The target is a bacterial YCII-related domain-containing protein.

Target sequence: MKTYVMAFLKRGPNRSQDSITAANLQRSHLDNITKLAQMGKLVVAGPFLDTGDLRGIYIFDVATIEQAKKLTETDLAIQQGTLVMELKLWYGSAALLKTNEIHKKIAKVEI

Starting minibinder sequence: SVVVSGGPMSDEKREKLLEDLLAMAEEAIAQGRLDEAKVLQQAIMTIAGVLNPNQRNKYKAKAEALKKIIRSR

Backbone model:
Amino acid sequence: MKTYVMAFLKRGPNRSQDSITAANLQRSHLDNITKLAQMGKLVVAGPFLDTGDLRGIYIFDVATIEQAKKLTETDLAIQQGTLVMELKLWYGSAALLKTNEIHKKIAKVEI
Amino acid sequence: SVVVSGGPMSDEKREKLLEDLLAMAEEAIAQGRLDEAKVLQQAIMTIAGVLNPNQRNKYKAKAEALKKIIRSR
């Protein structure tokens, strides 16, 4: 067991009407997930499959909420306010430290 | 307690973030954490791209300098 930071990804107040800008932000958001995972800081990421305002969760392997907040700010969607994240300390299995490593071994297509 | 991240970020706040990310990348290089430094360099390049032209060129140059240092290790 160890402490992580869980992020609750929510629909933000800034709702871009430009479909090209929205598509670029979505690509950047998905690329950011990959980057944070490659750093070893993001150990779980997943979207909810419904259409509600709660869009997904992250679990960060970092010591503090401020460290997690800094990482979330590297996401252009967070910077634009089209997504927001609520950050909470979370106590969970230390096995999550191995998630990215195991995923690489069993995935047929990396990403 | 609940901390919220997100909301429209000014270019001034983006520049502060970029300075923090540069420091993190330099620390990662100093500690031999080159995979982390590579990802930070890429994040710096991406964020720099949304700045005004003068500041964009400044931070892109810094990101390219990091890339050269990382490749030399």

All structures and binding changes here are computed, not measured.

## Positions 1 and 47

We want to at least match the incumbent, our best design so far. Does changing its Ser1 to His and Ile47 to Asp clear that bar?

No, predicted binding falls far short. Binder Ser1 only grazes target Leu87, while Ile47, in the second helix, rests against target Thr74. The variant cannot be placed reliably. Burying a charge at 47 is a plausible cost, but neither substitution is tested alone.

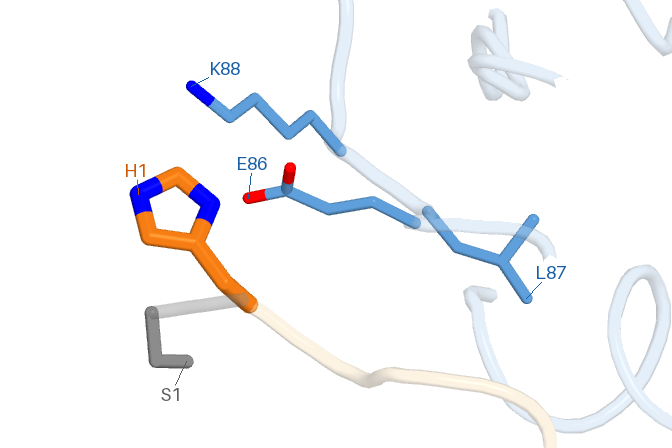
Ser1 to His, with the old side chain gray, the new one orange, and target Glu86, Leu87 and Lys88 blue. Throughout, dashed lines are the polar contacts of just the one model drawn; some don't hold up in repeat predictions, and the text doesn't count them.

## Position 13

If you try Lys13 to Glu in the binder's first helix, what do you anticipate?

The prediction is a steep decline. Lys13 sits near target Lys69, so reversing its charge looks attractive. But target Glu73 is also nearby and might repel a glutamate. Without a dependable model of the new complex, that remains a guess.

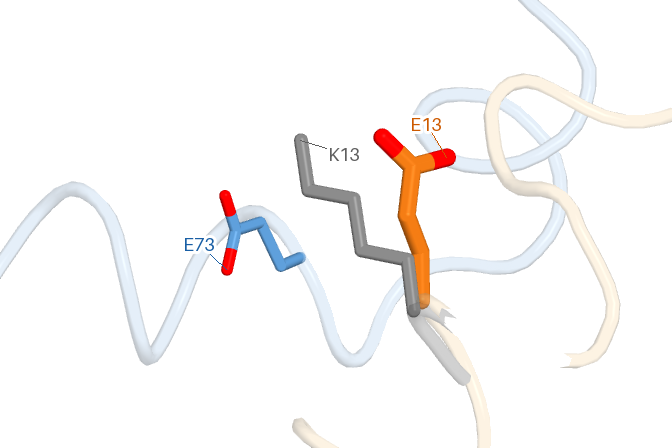
Lys13 to Glu, overlaid on the earlier pose, beside target Glu73.

## Positions 15 and 41

Would you expect Glu15 to Ala with Gln41 to Arg to destabilise the complex?

No, it is predicted to be more stable, and this design becomes the incumbent. Neither helical position keeps steady contact with the target, before or after. Elsewhere, binder Val3 gains contact with target Leu87, and binder Gln42 with target Lys35, so the benefit may be indirect.

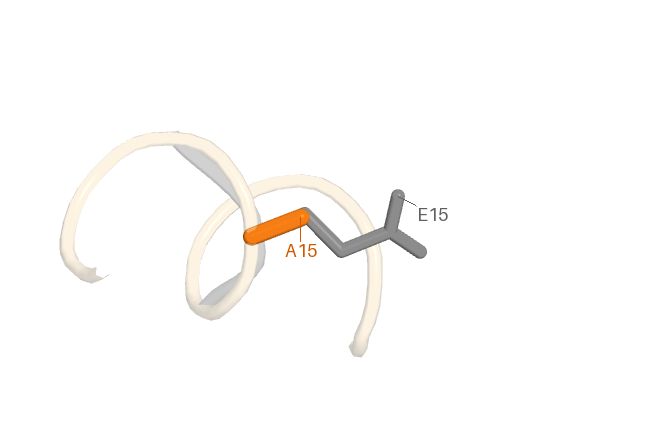
Glu15 to Ala, with no target residue near enough to draw.

## Positions 2, 5 and 42

Do Val2 to Ala, Ser5 to Gln and Gln42 to Phe together improve binding?

No, predicted binding is worse. In the binder's strand, Ser5 hydrogen-bonds to target Thr72 and, backbone to backbone, to Met85; Gln5 does neither. The backbone bonds to target Leu87 and Met85 shift to binder positions 2 and 4, suggesting a strand slipped out of register. Meanwhile, Phe42 only brushes target Lys35.

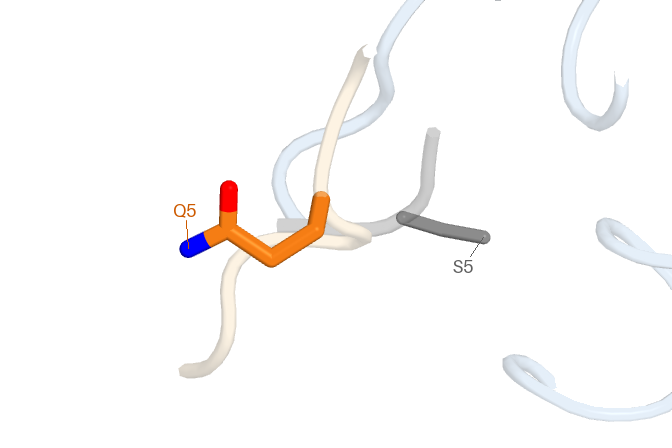
Ser5 to Gln, with the old binder overlaid on the new pose and no target residue close enough to show.

## Position 43

In what direction, if any, does Ala43 to Met move binding?

Upward, in the prediction, and we carry it forward. From the binder's second helix, alanine scarcely reaches target Lys35. Methionine settles against target Lys35, Leu36, Met39 and Thr74. Its long, flexible, nonpolar side chain probably fills space that alanine leaves empty.

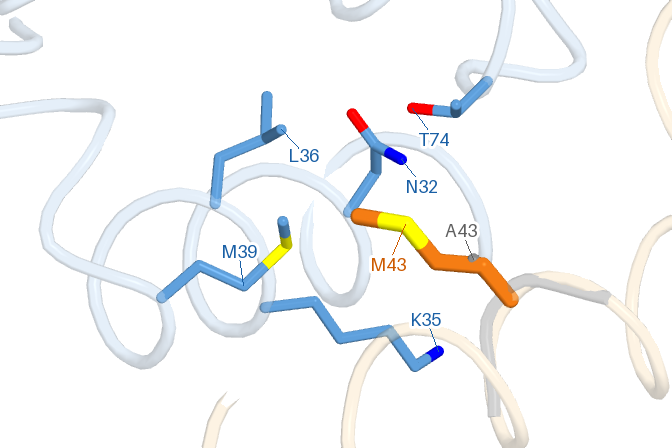
Ala43 to Met among target Asn32, Lys35, Leu36, Met39 and Thr74.

## Position 14

Imagine a design differing from the incumbent only by Arg14 to Thr. How does its affinity compare?

Predicted affinity is far lower. Arg14 reaches from the binder's first helix to lie against target Gln79 and hydrogen-bond with it. Threonine makes no lasting contact, presumably because it is too short. Binder Val3 also loses touch with target Ile65 and Lys69.

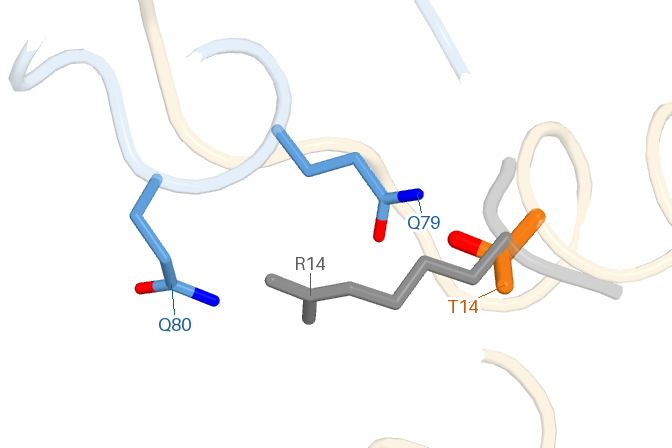
Arg14 to Thr near target Gln79 and Gln80.

## Positions 43 and 47

Is a design with Met43 to Ala and Ile47 to Val at least as good as the incumbent?

No, its computed binding falls short. Ala43 gives up methionine's broad contact, and Val47 only skims target Thr74, where isoleucine fits closely. New salt bridges, from binder Lys13 to target Glu73 and binder Glu36 to target Lys41, apparently cannot repay the lost packing.

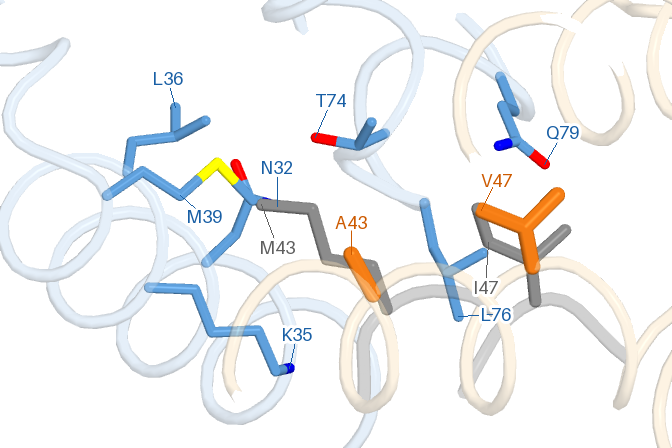
Met43 to Ala and Ile47 to Val, with target residues including Lys35, Met39, Thr74 and Gln79.

## Position 2

What would you anticipate from Val2 to Ala alone?

Essentially no predicted change, so the incumbent stays. Either side chain on the binder's strand lies against target Glu86, suggesting that valine's extra bulk adds little. The earlier decline involving Ala2 therefore more likely reflects Gln5, Phe42 or the combination.

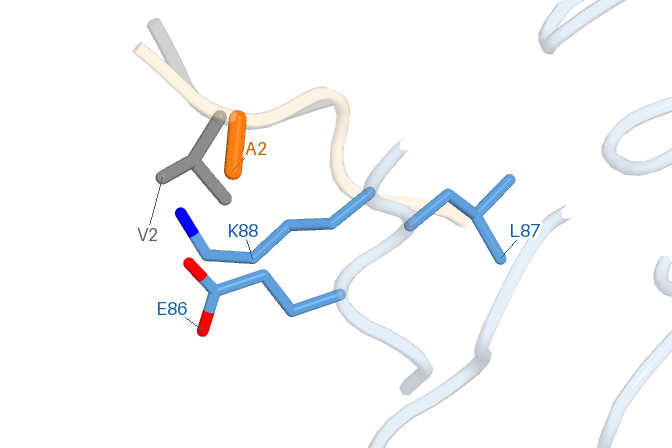
Val2 to Ala beside target Glu86, Leu87 and Lys88.

## Positions 4 and 5

Should Val4 to Phe with Ser5 to Phe destabilise the complex?

Yes, it is predicted to be less stable. Binder Phe4 meets target Glu86, and Phe5 spreads across target Lys69, Thr72, Glu73, Ile78, Met85 and Leu87. Yet the hydrogen bond to Thr72 disappears, as does the backbone bond from binder Gly7 to target Ile78. Those bonds may matter more than the added contact.

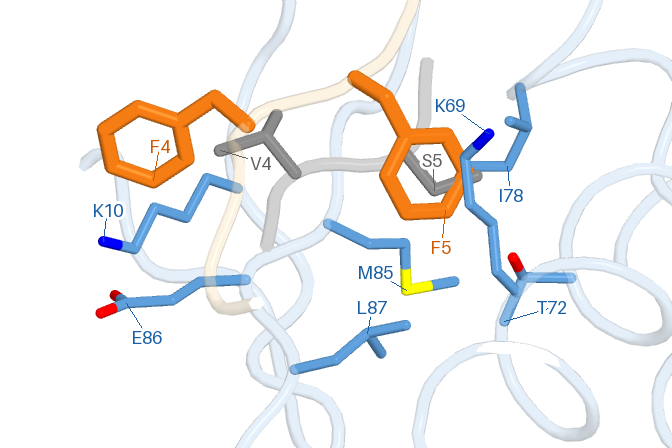
Val4 to Phe and Ser5 to Phe, with target residues including Thr72, Ile78, Met85 and Glu86.

## Positions 3 and 43

Does Val3 to Ser with Met43 to Ala strengthen binding?

No, modelled binding weakens. Binder Ser3 keeps the backbone bond to target Leu87 but loses valine's packing against Ile65, Lys69 and Leu87. Ala43 again barely reaches target Lys35. Since methionine beats alanine when tested alone, its loss probably contributes; serine's share is unclear.

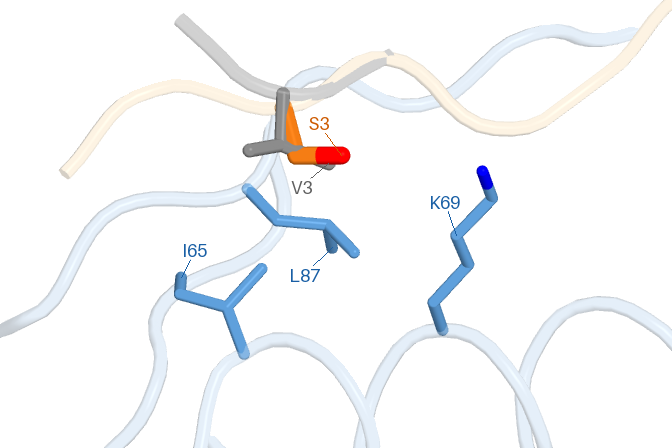
Val3 to Ser near target Ile65, Lys69 and Leu87.

## Position 21

Which way, if any, does Leu21 to Met move binding?

Predicted binding stays about level, and we keep leucine. Both residues reach target Thr74 from the binder's first helix, as their similar size and nonpolar character would suggest. Elsewhere, binder Val2 picks up target Lys88, while binder Met43 lets go of target Leu36.

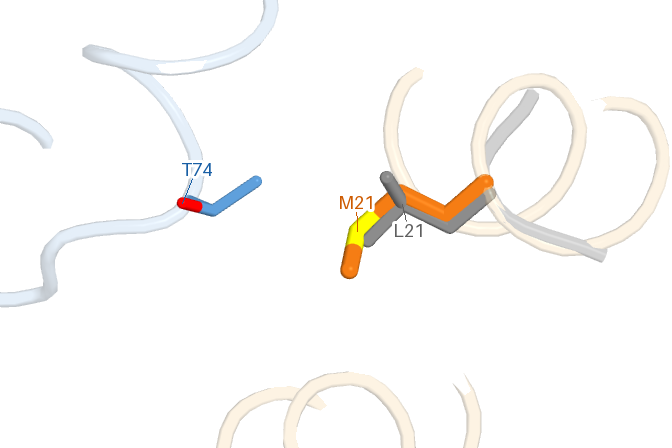
Leu21 to Met beside target Thr74.

## Positions 3, 9 and 14

Picture the incumbent with Val3 to Ala, Met9 to Phe and Arg14 to Lys. How does affinity compare?

It is predicted to be higher, giving us a new incumbent. Binder Ala3 retains only its backbone bond to target Leu87, and Lys14 loses arginine's hydrogen bond to target Gln79. In the binder's loop, Phe9 keeps methionine's contacts with target Glu73 and Gln79. These contacts do not explain the gain, and no single substitution can take the credit.

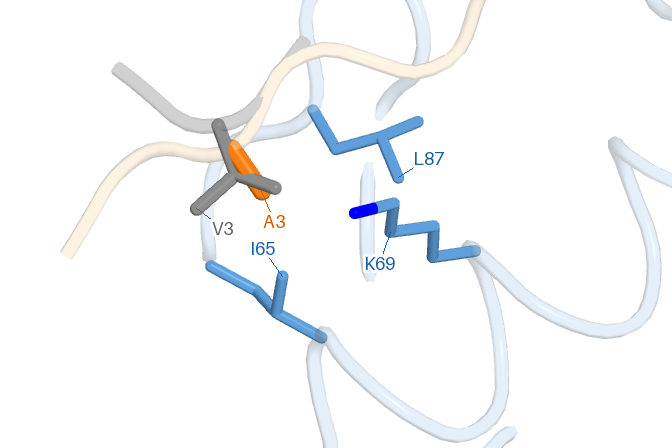
Val3 to Ala near target Ile65, Lys69 and Leu87.

## Position 9

We need to equal this incumbent or beat it. Does Phe9 to Leu manage that?

No, predicted binding drops a long way. Binder Leu9 still touches target Glu73 and Gln79 and keeps the backbone bond to Gln79, so the partners alone offer no explanation. Perhaps a flat ring fits this surface better than a branched chain.

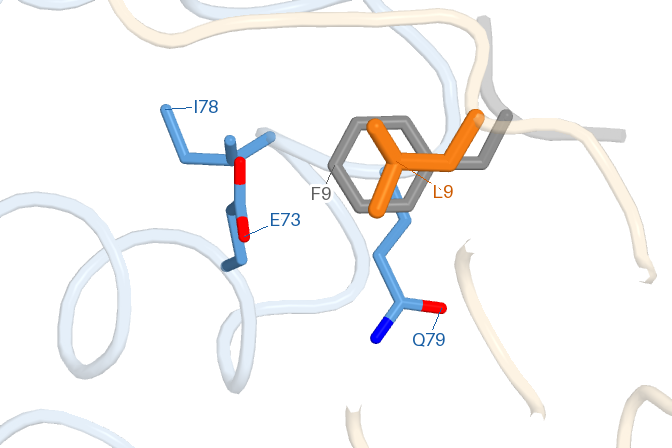
Phe9 to Leu with target Glu73, Ile78 and Gln79.

## Positions 17 and 20

If you try Leu17 to Thr and Asp20 to Gln in the binder's first helix, what follows?

A large predicted decline. Position 17 trades target Glu73 for Thr74, and neutral Gln20 still touches target Lys70 but cannot form aspartate's salt bridge. The binder's strand also loses hydrogen bonds to target Leu87 and Thr72. The missing charge pair may contribute, though it is not isolated.

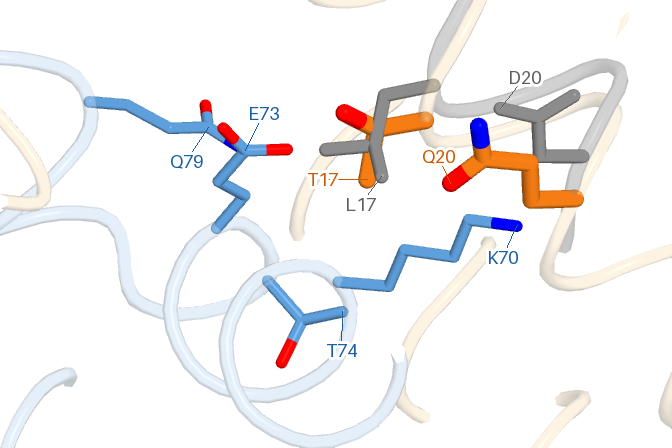
Leu17 to Thr and Asp20 to Gln with target Lys70, Glu73, Thr74 and Gln79.

## Positions 3 and 9

Would you expect Ala3 to Val with Phe9 to Met to destabilise the complex?

Yes, computed stability falls. Binder Val3 regains packing against target Ile65 and Leu87, and Met9 keeps phenylalanine's partners, so the contacts give no clear reason. Because Lys14 remains, the incumbent's advantage appears to depend on Ala3, Phe9 or both.

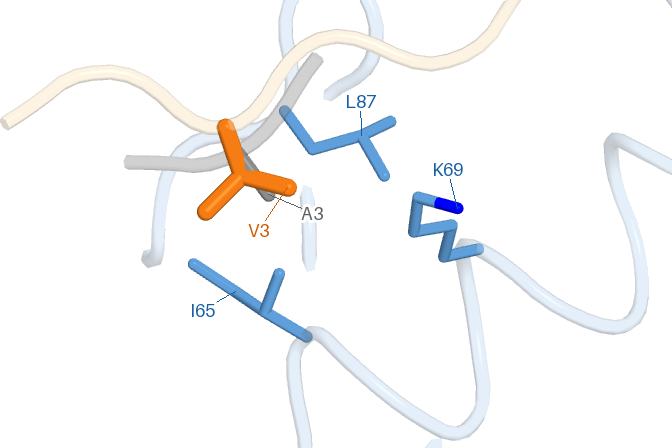
Ala3 to Val beside target Ile65, Lys69 and Leu87.

## Positions 9 and 20

Does Phe9 to Leu with Asp20 to Glu give tighter binding?

No, it is predicted to be much weaker. Binder Glu20 preserves the salt bridge to target Lys70, and Leu9 keeps the loop's contacts, although binder Glu36 parts from target Met39. Leu9 alone causes a large drop, so we learn little about glutamate here.

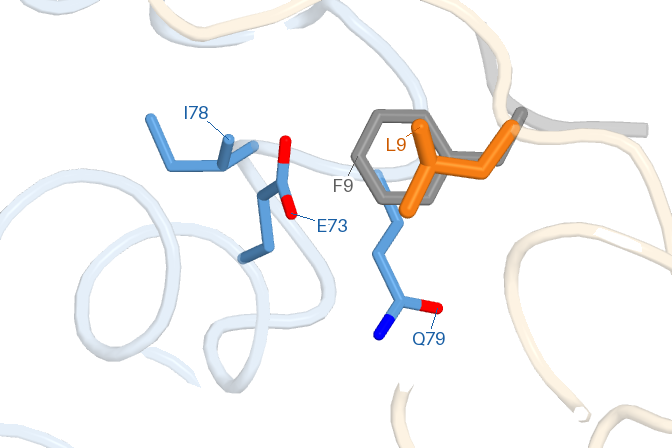
Phe9 to Leu near target Glu73, Ile78 and Gln79.

## Position 1

In which direction, if either, does Ser1 to Ile shift binding?

Neither: the prediction is about the same, and the incumbent stands. Isoleucine rests against target Ile65 and Leu89, which serine only grazes. The nonpolar match looks suitable, but the binder's terminus may be too mobile to profit.

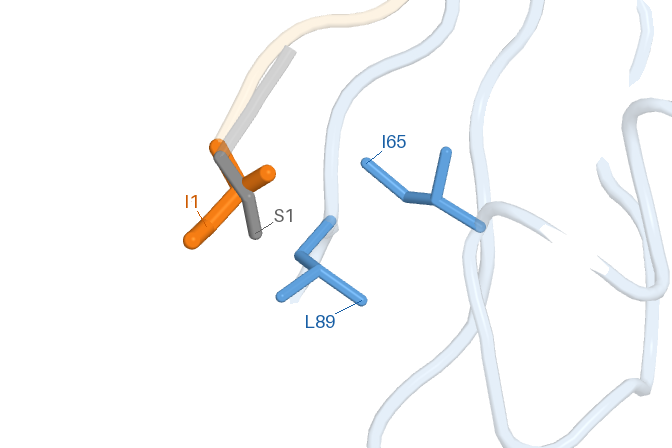
Ser1 to Ile with target Ile65 and Leu89.

## What the target wants

The best design carries Val3 to Ala, Met9 to Phe, Arg14 to Lys, Glu15 to Ala, Gln41 to Arg and Ala43 to Met. Its interface is confidently modelled, and its predicted binding is far better than the starting design's.

Its sequence: SVAVSGGPFSDEKKAKLLEDLLAMAEEAIAQGRLDEAKVLRQMIMTIAGVLNPNQRNKYKAKAEALKKIIRSR

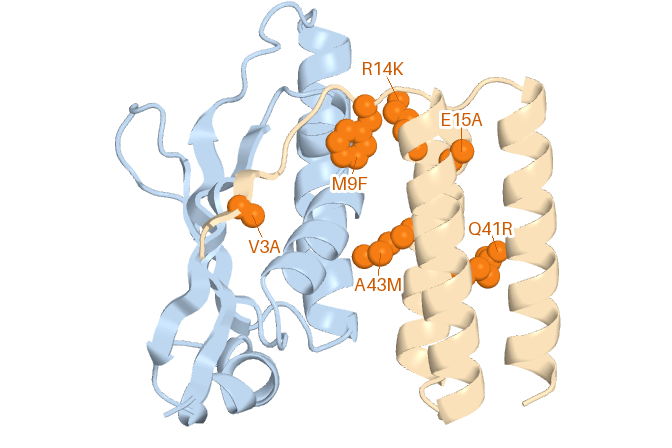
The whole final complex, with the target pale blue, the binder pale orange and side chains that differ from the start as orange spheres.

The predictions favor substantial nonpolar side chains on the binder's second helix, most clearly Met43 against target Lys35, Leu36, Met39 and Thr74, and probably Ile47 beside it. In the binder's loop, they strongly prefer aromatic Phe9 to leucine against target Glu73 and Gln79.

On the binder's first helix, they favor keeping Lys13, a long basic residue at 14 and, less certainly, Leu17 and an acid at 20 facing target Lys70. Along its strand, they favor small residues at 3 and 5 that preserve backbone pairing with target Leu87 and Met85, with Ser5 also bonding to target Thr72. Binder Ala15 and Arg41 help as a pair without steady contact, while positions 1, 2 and 21 tolerate some variation.

The predictions argue against glutamate at 13, threonine at 14 and alanine at 43. From combined substitutions only, they also discourage enlarging position 5 and shrinking or charging position 47.